# Reading a nanobody interface on GroES

The nanobody in this study covers a patch of the bacterial co-chaperonin GroES made of β-strands, nearby loops and the N-terminal segment. Hydrophobic side chains and a tyrosine share this surface with charged residues and with backbone groups available for hydrogen bonding.

Target sequence: MKLRPIEDNVVVKIAAAAEEKTIGGIIIPDTAKEKPQIAEVIAVGTDEDLQAVVKVGDNVLYGKYSGTEVELDGEKYLILSKSDILAIVEE

Starting nanobody: QLQLVESGGGLVQAGGSMRLSCAASGFSDSSILGWHRQAPGKQRELVAKIDRGRTDYDDSVKGRFTISRDNTKNTVYLQMNSLKVEDTAVYYCAAVTHEPNAVESYWGQGTQVTVSS

Folding the sequences together gives this model.
Amino acid sequence: MKLRPIEDNVVVKIAAAAEEKTIGGIIIPDTAKEKPQIAEVIAVGTDEDLQAVVKVGDNVLYGKYSGTEVELDGEKYLILSKSDILAIVEE
Amino acid sequence: QLQLVESGGGLVQAGGSMRLSCAASGFSDSSILGWHRQAPGKQRELVAKIDRGRTDYDDSVKGRFTISRDNTKNTVYLQMNSLKVEDTAVYYCAAVTHEPNAVESYWGQGTQVTVSS
């Protein structure tokens, strides 16, 4: 099976964090708004403006419920559009 | 040419050990390699995977099975210890490639593992 993103779409790999980080052992209870999440860019679509700013290997910040989840033979991915990406995370 | 070829399967008594090998020709270091298994009449399930040195295991095999990768030989291994009859299955080597423009999955032909009581 092959996923080839087109236009301004990217395939990202969702971080395998099993639980949210806690502050002092207390989970912050805010489920009404989607917490931003970080994912690694795996494949970049064909749009040249997207390709100029998003590179394979980048970590991107996105809204938790943005995009479309896809499973490829036991591996979970997320398809985001450029507009779903809030920021590139740099260290 | 991308190719997955399993070897090392066979018959083993419960409590025994066995090592599976998968020749993963043409796969880059960034590929996710793993082992899946399918018992008769059951769905194929993930057993173990390795992604750039990070390993993940199904709960049923944790502490008994070890996945490892030798990039110089382009080979992934599954060391299976303390084997149980319920480990009897066809074991498949699998890979997921990450290319700049696509994500793609590949499967080997499988190798039979039979654990006798």

All structures and binding outcomes here are computed, and none has been measured. Residues are numbered sequentially along each chain, without an antibody numbering scheme.

In the starting model, the binder's third complementarity-determining region (CDR3) makes most of the contacts, including backbone hydrogen bonds with target Met1, Leu3 and Val44. CDR2 adds salt bridges to target Glu40 and Glu75. Each variant is built on and compared with the reference, meaning the best design so far, beginning with the starting nanobody.

## 1. Asp56Glu and His98Phe

At first look, Asp56Glu and His98Phe together seem to hurt predicted binding. In the reference, binder Asp56 in CDR2 has no stable target contact, while His98 in CDR3 rests against target Ile42 and Tyr77 and hydrogen-bonds to the tyrosine.

The variant cannot be placed on the target with confidence, so its contacts are unknown. Phenylalanine lacks histidine's ring nitrogens, which makes that hydrogen bond a suspect, but this pair cannot assign blame. Neither change is kept.

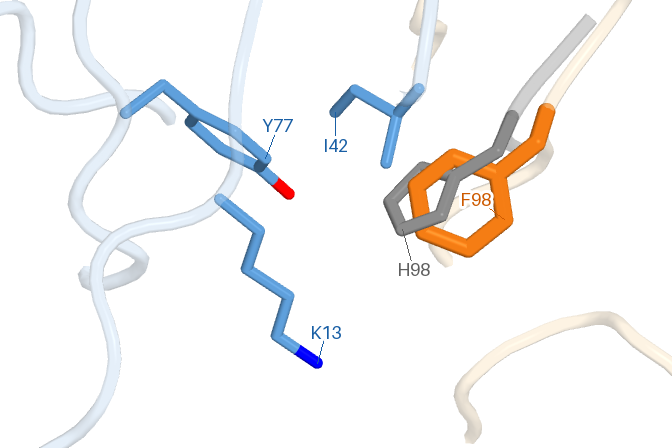
His98Phe near target Lys13, Ile42 and Tyr77, with the old side chain in gray, the new one in orange and target residues in blue. Only one of the repeated predictions is pictured each time, with dashes for its possible hydrogen bonds; the discussion ignores those that don't recur across predictions.

## 2. Asn101Leu

The predicted affinity with Asn101Leu roughly equals that of the reference. Both side chains at this CDR3 position only graze target Leu3, Arg4, Pro5, Ala43 and Val44. A hydrophobic group generally pays off when it is buried, and leucine apparently finds little burial here. Asn101 stays.

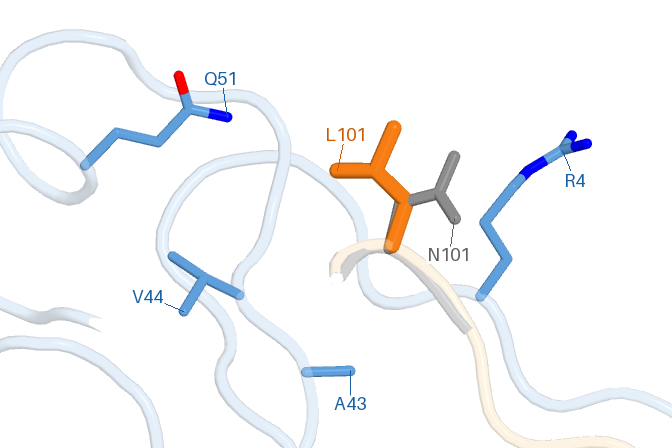
Asn101Leu beside target Arg4, Ala43, Val44 and Gln51.

## 3. Val96Ile and Ala102Ser

Applied together, Val96Ile and Ala102Ser are predicted to benefit binding. Both CDR3 positions keep their partners: residue 96 lies against target Leu72 and Glu75, and residue 102 against target Lys2 and Arg4. Nearby, binder Ser105 stops packing against target Asp73.

Isoleucine's extra carbon may fill space beside Leu72, while serine brings a hydroxyl to polar surroundings. This comparison cannot separate the two effects. Both changes enter the reference.

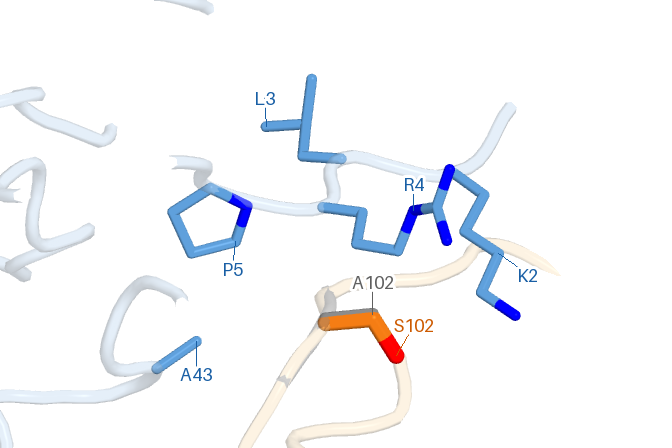
Ala102Ser with target Lys2, Leu3, Arg4, Pro5 and Ala43.

## 4. Asn101Asp

Asn101Asp seems, in the model, to help binding. Aspartate skims the same target residues as asparagine, so the contacts do not explain the gain. One possibility is that its negative charge attracts target Arg4 at a distance, which would also fit the lack of effect from uncharged leucine. Asp101 is carried forward.

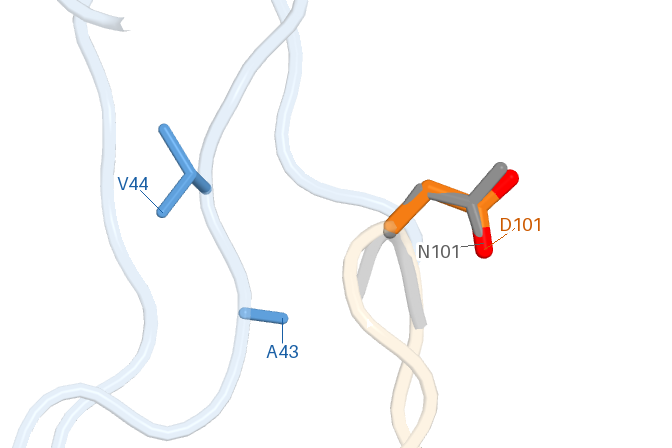
Asn101Asp next to target Ala43 and Val44.

## 5. Val103Ile

The computed affinity conferred by Val103Ile exceeds that of the reference. In the current reference, this CDR3 valine contacts target Val11 and Tyr77, and its backbone hydrogen-bonds to that of target Leu3. Isoleucine preserves these interactions and also presses against target Leu3 and Leu72.

The likely explanation is fuller occupation of a hydrophobic hollow by a side chain that is larger but still β-branched, a shape that suits an extended backbone. Ile103 joins the reference.

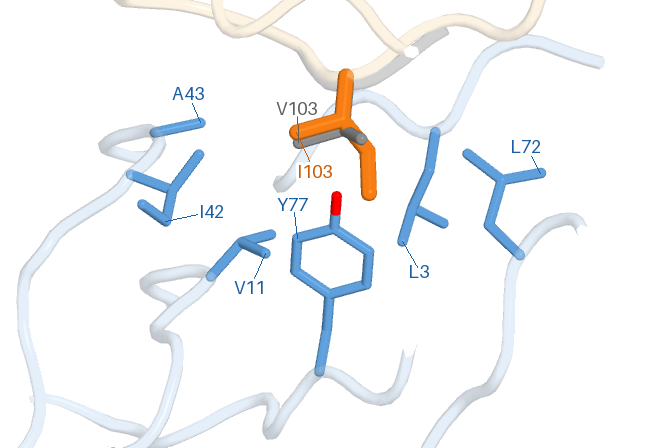
Val103Ile among target Leu3, Val11, Ile42, Ala43, Leu72 and Tyr77.

## 6. Ser102Ala

In this binder, Ser102Ala is predicted to be about neutral for binding. Alanine lies against target Lys2 and Arg4 just as serine does, so the hydroxyl appears dispensable. Because this undoes half of variant 3, it points to Val96Ile as the likelier source of that gain, although neighbouring binder residues have changed since. The reference retains Ser102.

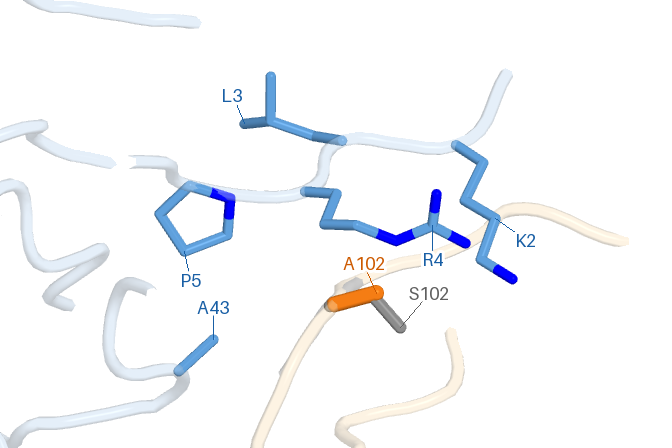
Ser102Ala alongside target Lys2, Leu3, Arg4, Pro5 and Ala43.

## 7. Ser30Arg

A quick look at Ser30Arg suggests that it helps predicted binding. Serine at this CDR1 position has no lasting contact with the target, whereas arginine hydrogen-bonds to the backbone of target Ile42. Binder Ile32 also comes to rest against target Lys13.

Arginine carries hydrogen-bond donors at the end of a long, flexible chain, so it can plausibly span a gap that serine cannot. This variant becomes the reference.

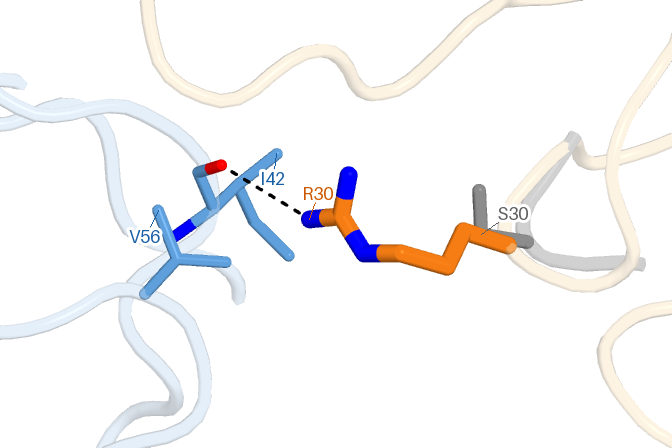
Ser30Arg with target Ile42 and Val56.

## 8. Ile103Thr

The modelled affinity with Ile103Thr trails that of the reference by a wide margin. Threonine keeps the backbone bond to target Leu3 and the contact with Tyr77, but gives up packing against Leu3, Val11 and Leu72. Binder Ile32 loses target Lys13, and a new salt bridge from binder Glu104 to target Lys2 does not compensate.

Threonine is also β-branched, so branching alone is evidently insufficient. Taken with valine, it suggests that this site rewards nonpolar bulk. Ile103 stays.

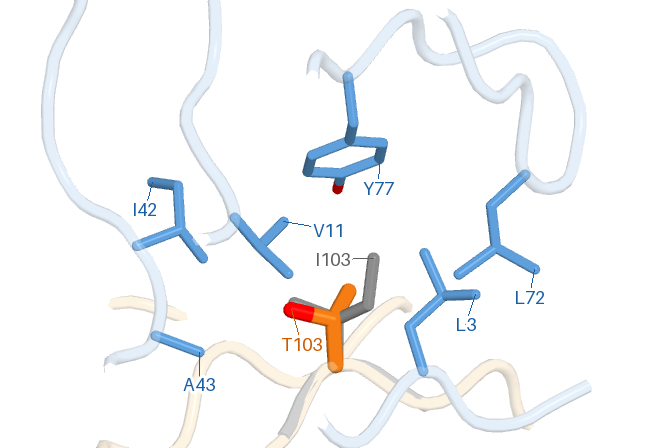
Ile103Thr among target Leu3, Val11, Ile42, Ala43, Leu72 and Tyr77.

## 9. His98Val

Applied to the reference, His98Val is predicted to be highly detrimental to binding. Histidine contacts target Ile42 and Tyr77 and hydrogen-bonds to the latter, while the valine variant yields no reliable bound arrangement. Valine removes both the flat ring and its polar atoms, so either shape or hydrogen bonding could account for the loss. His98 is retained.

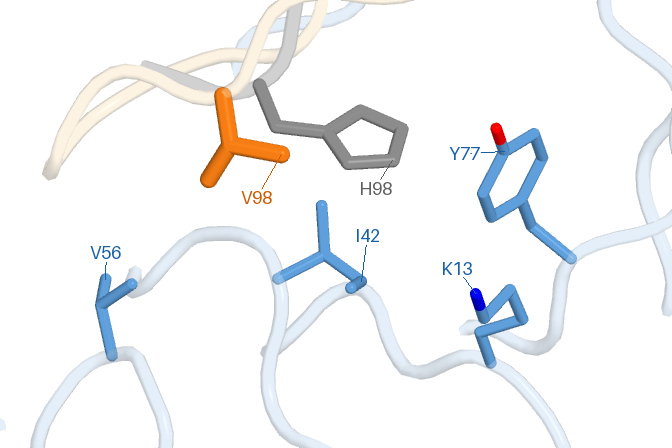
His98Val near target Lys13, Ile42, Val56 and Tyr77.

## 10. His98Phe

On its own, His98Phe seems to hurt predicted binding severely. Again there is no trustworthy complex from which to read new contacts. Phenylalanine supplies an aromatic ring, so the results at this position suggest a need for histidine's hydrogen bond to target Tyr77, its particular size, or both.

This change could also explain the setback in variant 1 without any contribution from Asp56Glu. The reference is unchanged.

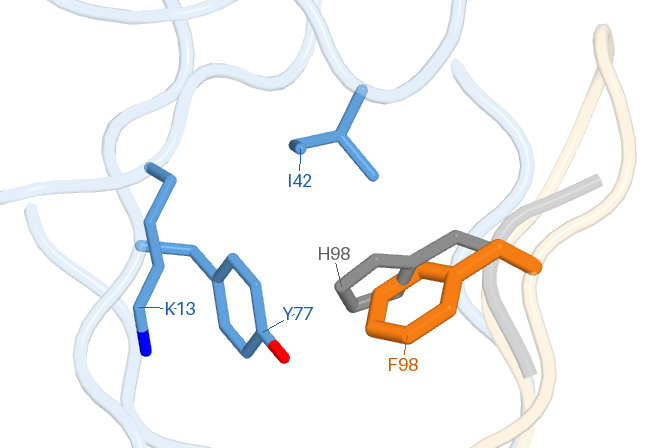
His98Phe beside target Lys13, Ile42 and Tyr77.

## 11. Glu104Trp

The affinity expected from Glu104Trp falls far below that of the reference. This CDR3 glutamate lies against target Lys2, a complementary charge, and the tryptophan variant has no dependable placement. Losing the charge may matter, or the large indole may disturb the flanking binder residues, which both bond to the target's backbone. Glu104 remains.

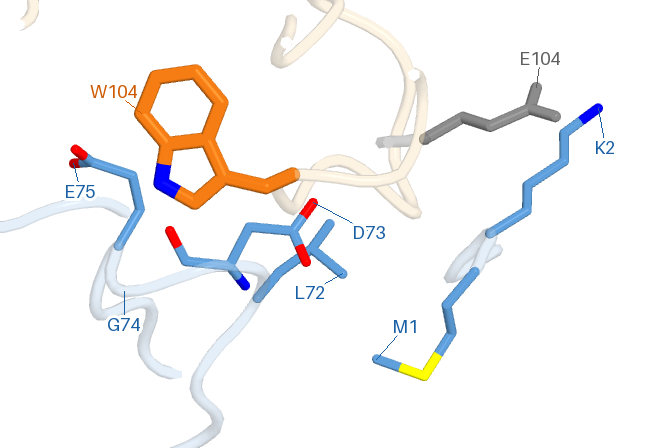
Glu104Trp, with the variant laid onto the earlier design's pose, near target Met1, Lys2, Leu72, Asp73, Gly74 and Glu75.

## 12. Arg52Tyr and Asp101Phe

Together, Arg52Tyr and Asp101Phe are predicted to be strongly detrimental to binding. Binder Arg52 in CDR2 forms a salt bridge with target Glu40, whereas tyrosine finds no steady partner. Phe101 settles against target Val44, which aspartate only brushes.

Elsewhere, binder Arg30 loses its bond to target Ile42, and binder Ile32 and Ile103 lose target Lys13 and Val11, respectively. A local gain in packing can therefore accompany a wider loss. Both changes remove a charge, and neither can be singled out. Neither is kept.

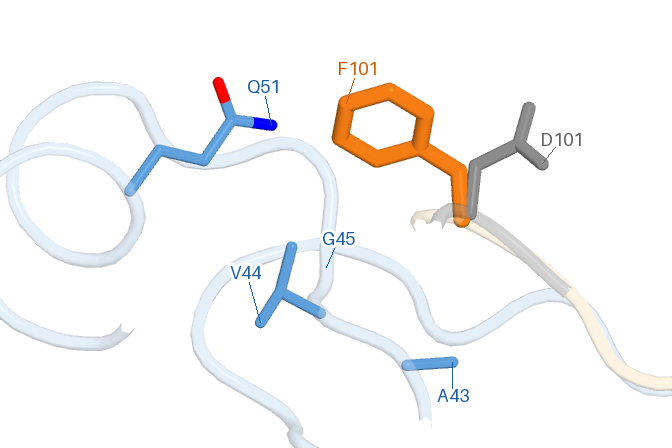
Asp101Phe with target Ala43, Val44, Gly45 and Gln51.

## 13. Arg30Leu and Arg52Tyr

Arg30Leu with Arg52Tyr seems to weaken computed binding greatly. Neither new side chain engages the target consistently, so the hydrogen bond to the target's Ile42 backbone and the salt bridge to its Glu40 both disappear. Packing is also lost between binder Ile32 and target Lys13, and between binder His98 and target Tyr77.

Arg52Tyr is shared with the previous variant, which implicates the salt bridge, but neither pair isolates it. Both arginines stay.

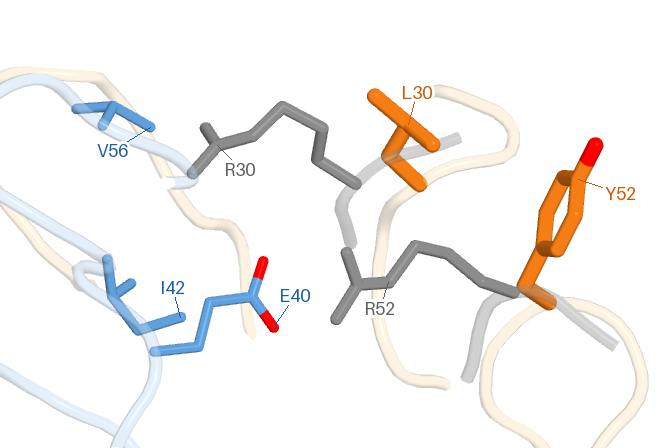
Arg30Leu and Arg52Tyr near target Glu40, Ile42 and Val56.

## 14. Ser105Thr

The predicted affinity with Ser105Thr trails that of the reference. This CDR3 serine pairs its backbone with that of target Met1, makes further hydrogen bonds to the Met1 backbone and to target Asp73, and touches target Leu72. Threonine keeps the backbone pairing and the Asp73 bond, but loses the additional Met1 bond and packs against Asp73 in place of Leu72.

Binder Ile103 gains contact with target Ile42 and binder Glu104 forms a salt bridge with target Lys2, while binder Ile32 loses target Lys13. Threonine's methyl group may keep its hydroxyl from sitting where serine's does. Ser105 is retained.

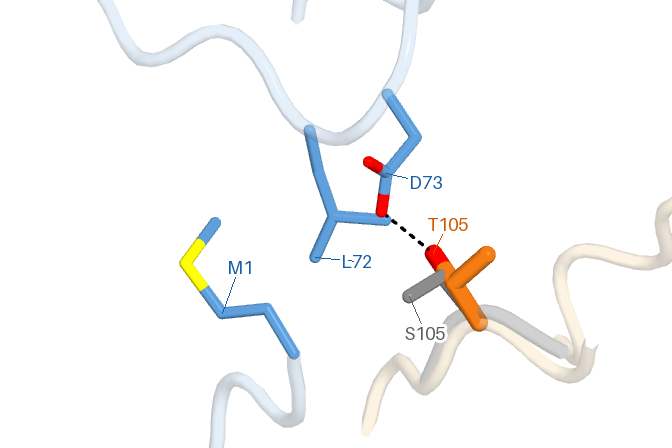
Ser105Thr with target Met1, Leu72 and Asp73.

## 15. Ser105His

Applied to this binder, Ser105His is predicted to be detrimental to binding. Histidine maintains the backbone pairing with target Met1, hydrogen-bonds to Asp73 and lies against Leu72 and Asp73. Like threonine, it lacks the additional Met1 bond.

Binder His36 gains a hydrogen bond to target Asp73, while binder Trp107 stops packing there and binder Ile32 loses target Lys13. The ring appears to fit only with some rearrangement. The reference stands.

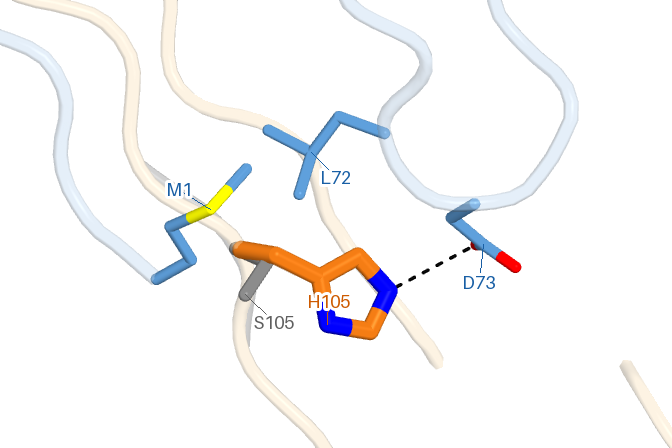
Ser105His beside target Met1, Leu72 and Asp73.

## 16. Ser105Phe

Ser105Phe seems to hurt modelled binding sharply. Phenylalanine retains the backbone pairing with target Met1 and contacts Leu72 and Asp73, but its side chain can form neither of serine's hydrogen bonds. The surrounding shifts seen with histidine recur, and binder Ile103 also loses target Val11.

Threonine and histidine keep the Asp73 bond and suffer less, which suggests that both polar interactions count, although bulk may contribute too. The change is not kept.

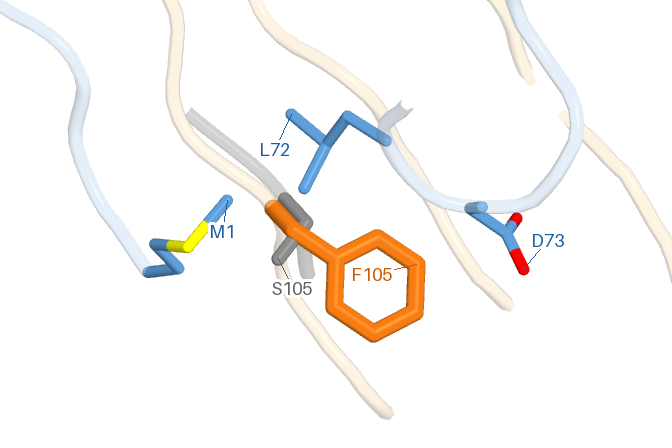
Ser105Phe near target Met1, Leu72 and Asp73.

## What GroES wants from a binder

The best design overall is variant 7, which carries Ser30Arg, Val96Ile, Asn101Asp, Ala102Ser and Val103Ile. It is predicted to bind far better than the starting nanobody, and its interface is modelled with confidence.

Final sequence: QLQLVESGGGLVQAGGSMRLSCAASGFSDRSILGWHRQAPGKQRELVAKIDRGRTDYDDSVKGRFTISRDNTKNTVYLQMNSLKVEDTAVYYCAAITHEPDSIESYWGQGTQVTVSS

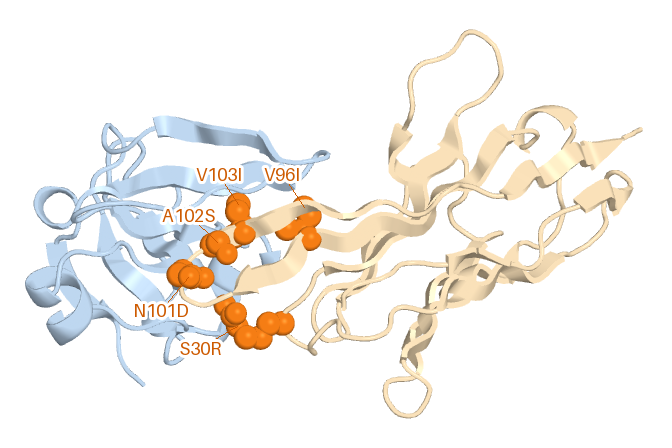
The whole final complex, with the target in pale blue, the binder in pale orange and the side chains that differ from the start as orange spheres.

The predictions favor a CDR3 that hydrogen-bonds to the backbone of target Met1, Leu3 and Val44 while covering the adjacent hydrophobic surface. Isoleucine is the best residue tried at binder position 103, where it meets target Leu3, Val11, Leu72 and Tyr77, and it is probably helpful at 96 as well. Beside this packing, the models prefer precisely placed polar groups: binder His98 for target Tyr77, and the small Ser105 for target Met1 and Asp73.

Around that core, the predictions favor binder Arg30 reaching the target's Ile42 backbone, aspartate at 101 and glutamate at 104 near the target's basic N-terminal segment, and, less certainly, Arg52 opposite target Glu40. Binder Lys49 and Trp107 contact target Glu75 and Asp73, respectively, but no variant tests them. Position 102 accepts either serine or alanine.

The changes to avoid, according to these predictions, are a smaller polar side chain at binder position 103, nonpolar replacements for His98, tryptophan at 104 and larger residues at 105, especially one that cannot hydrogen-bond.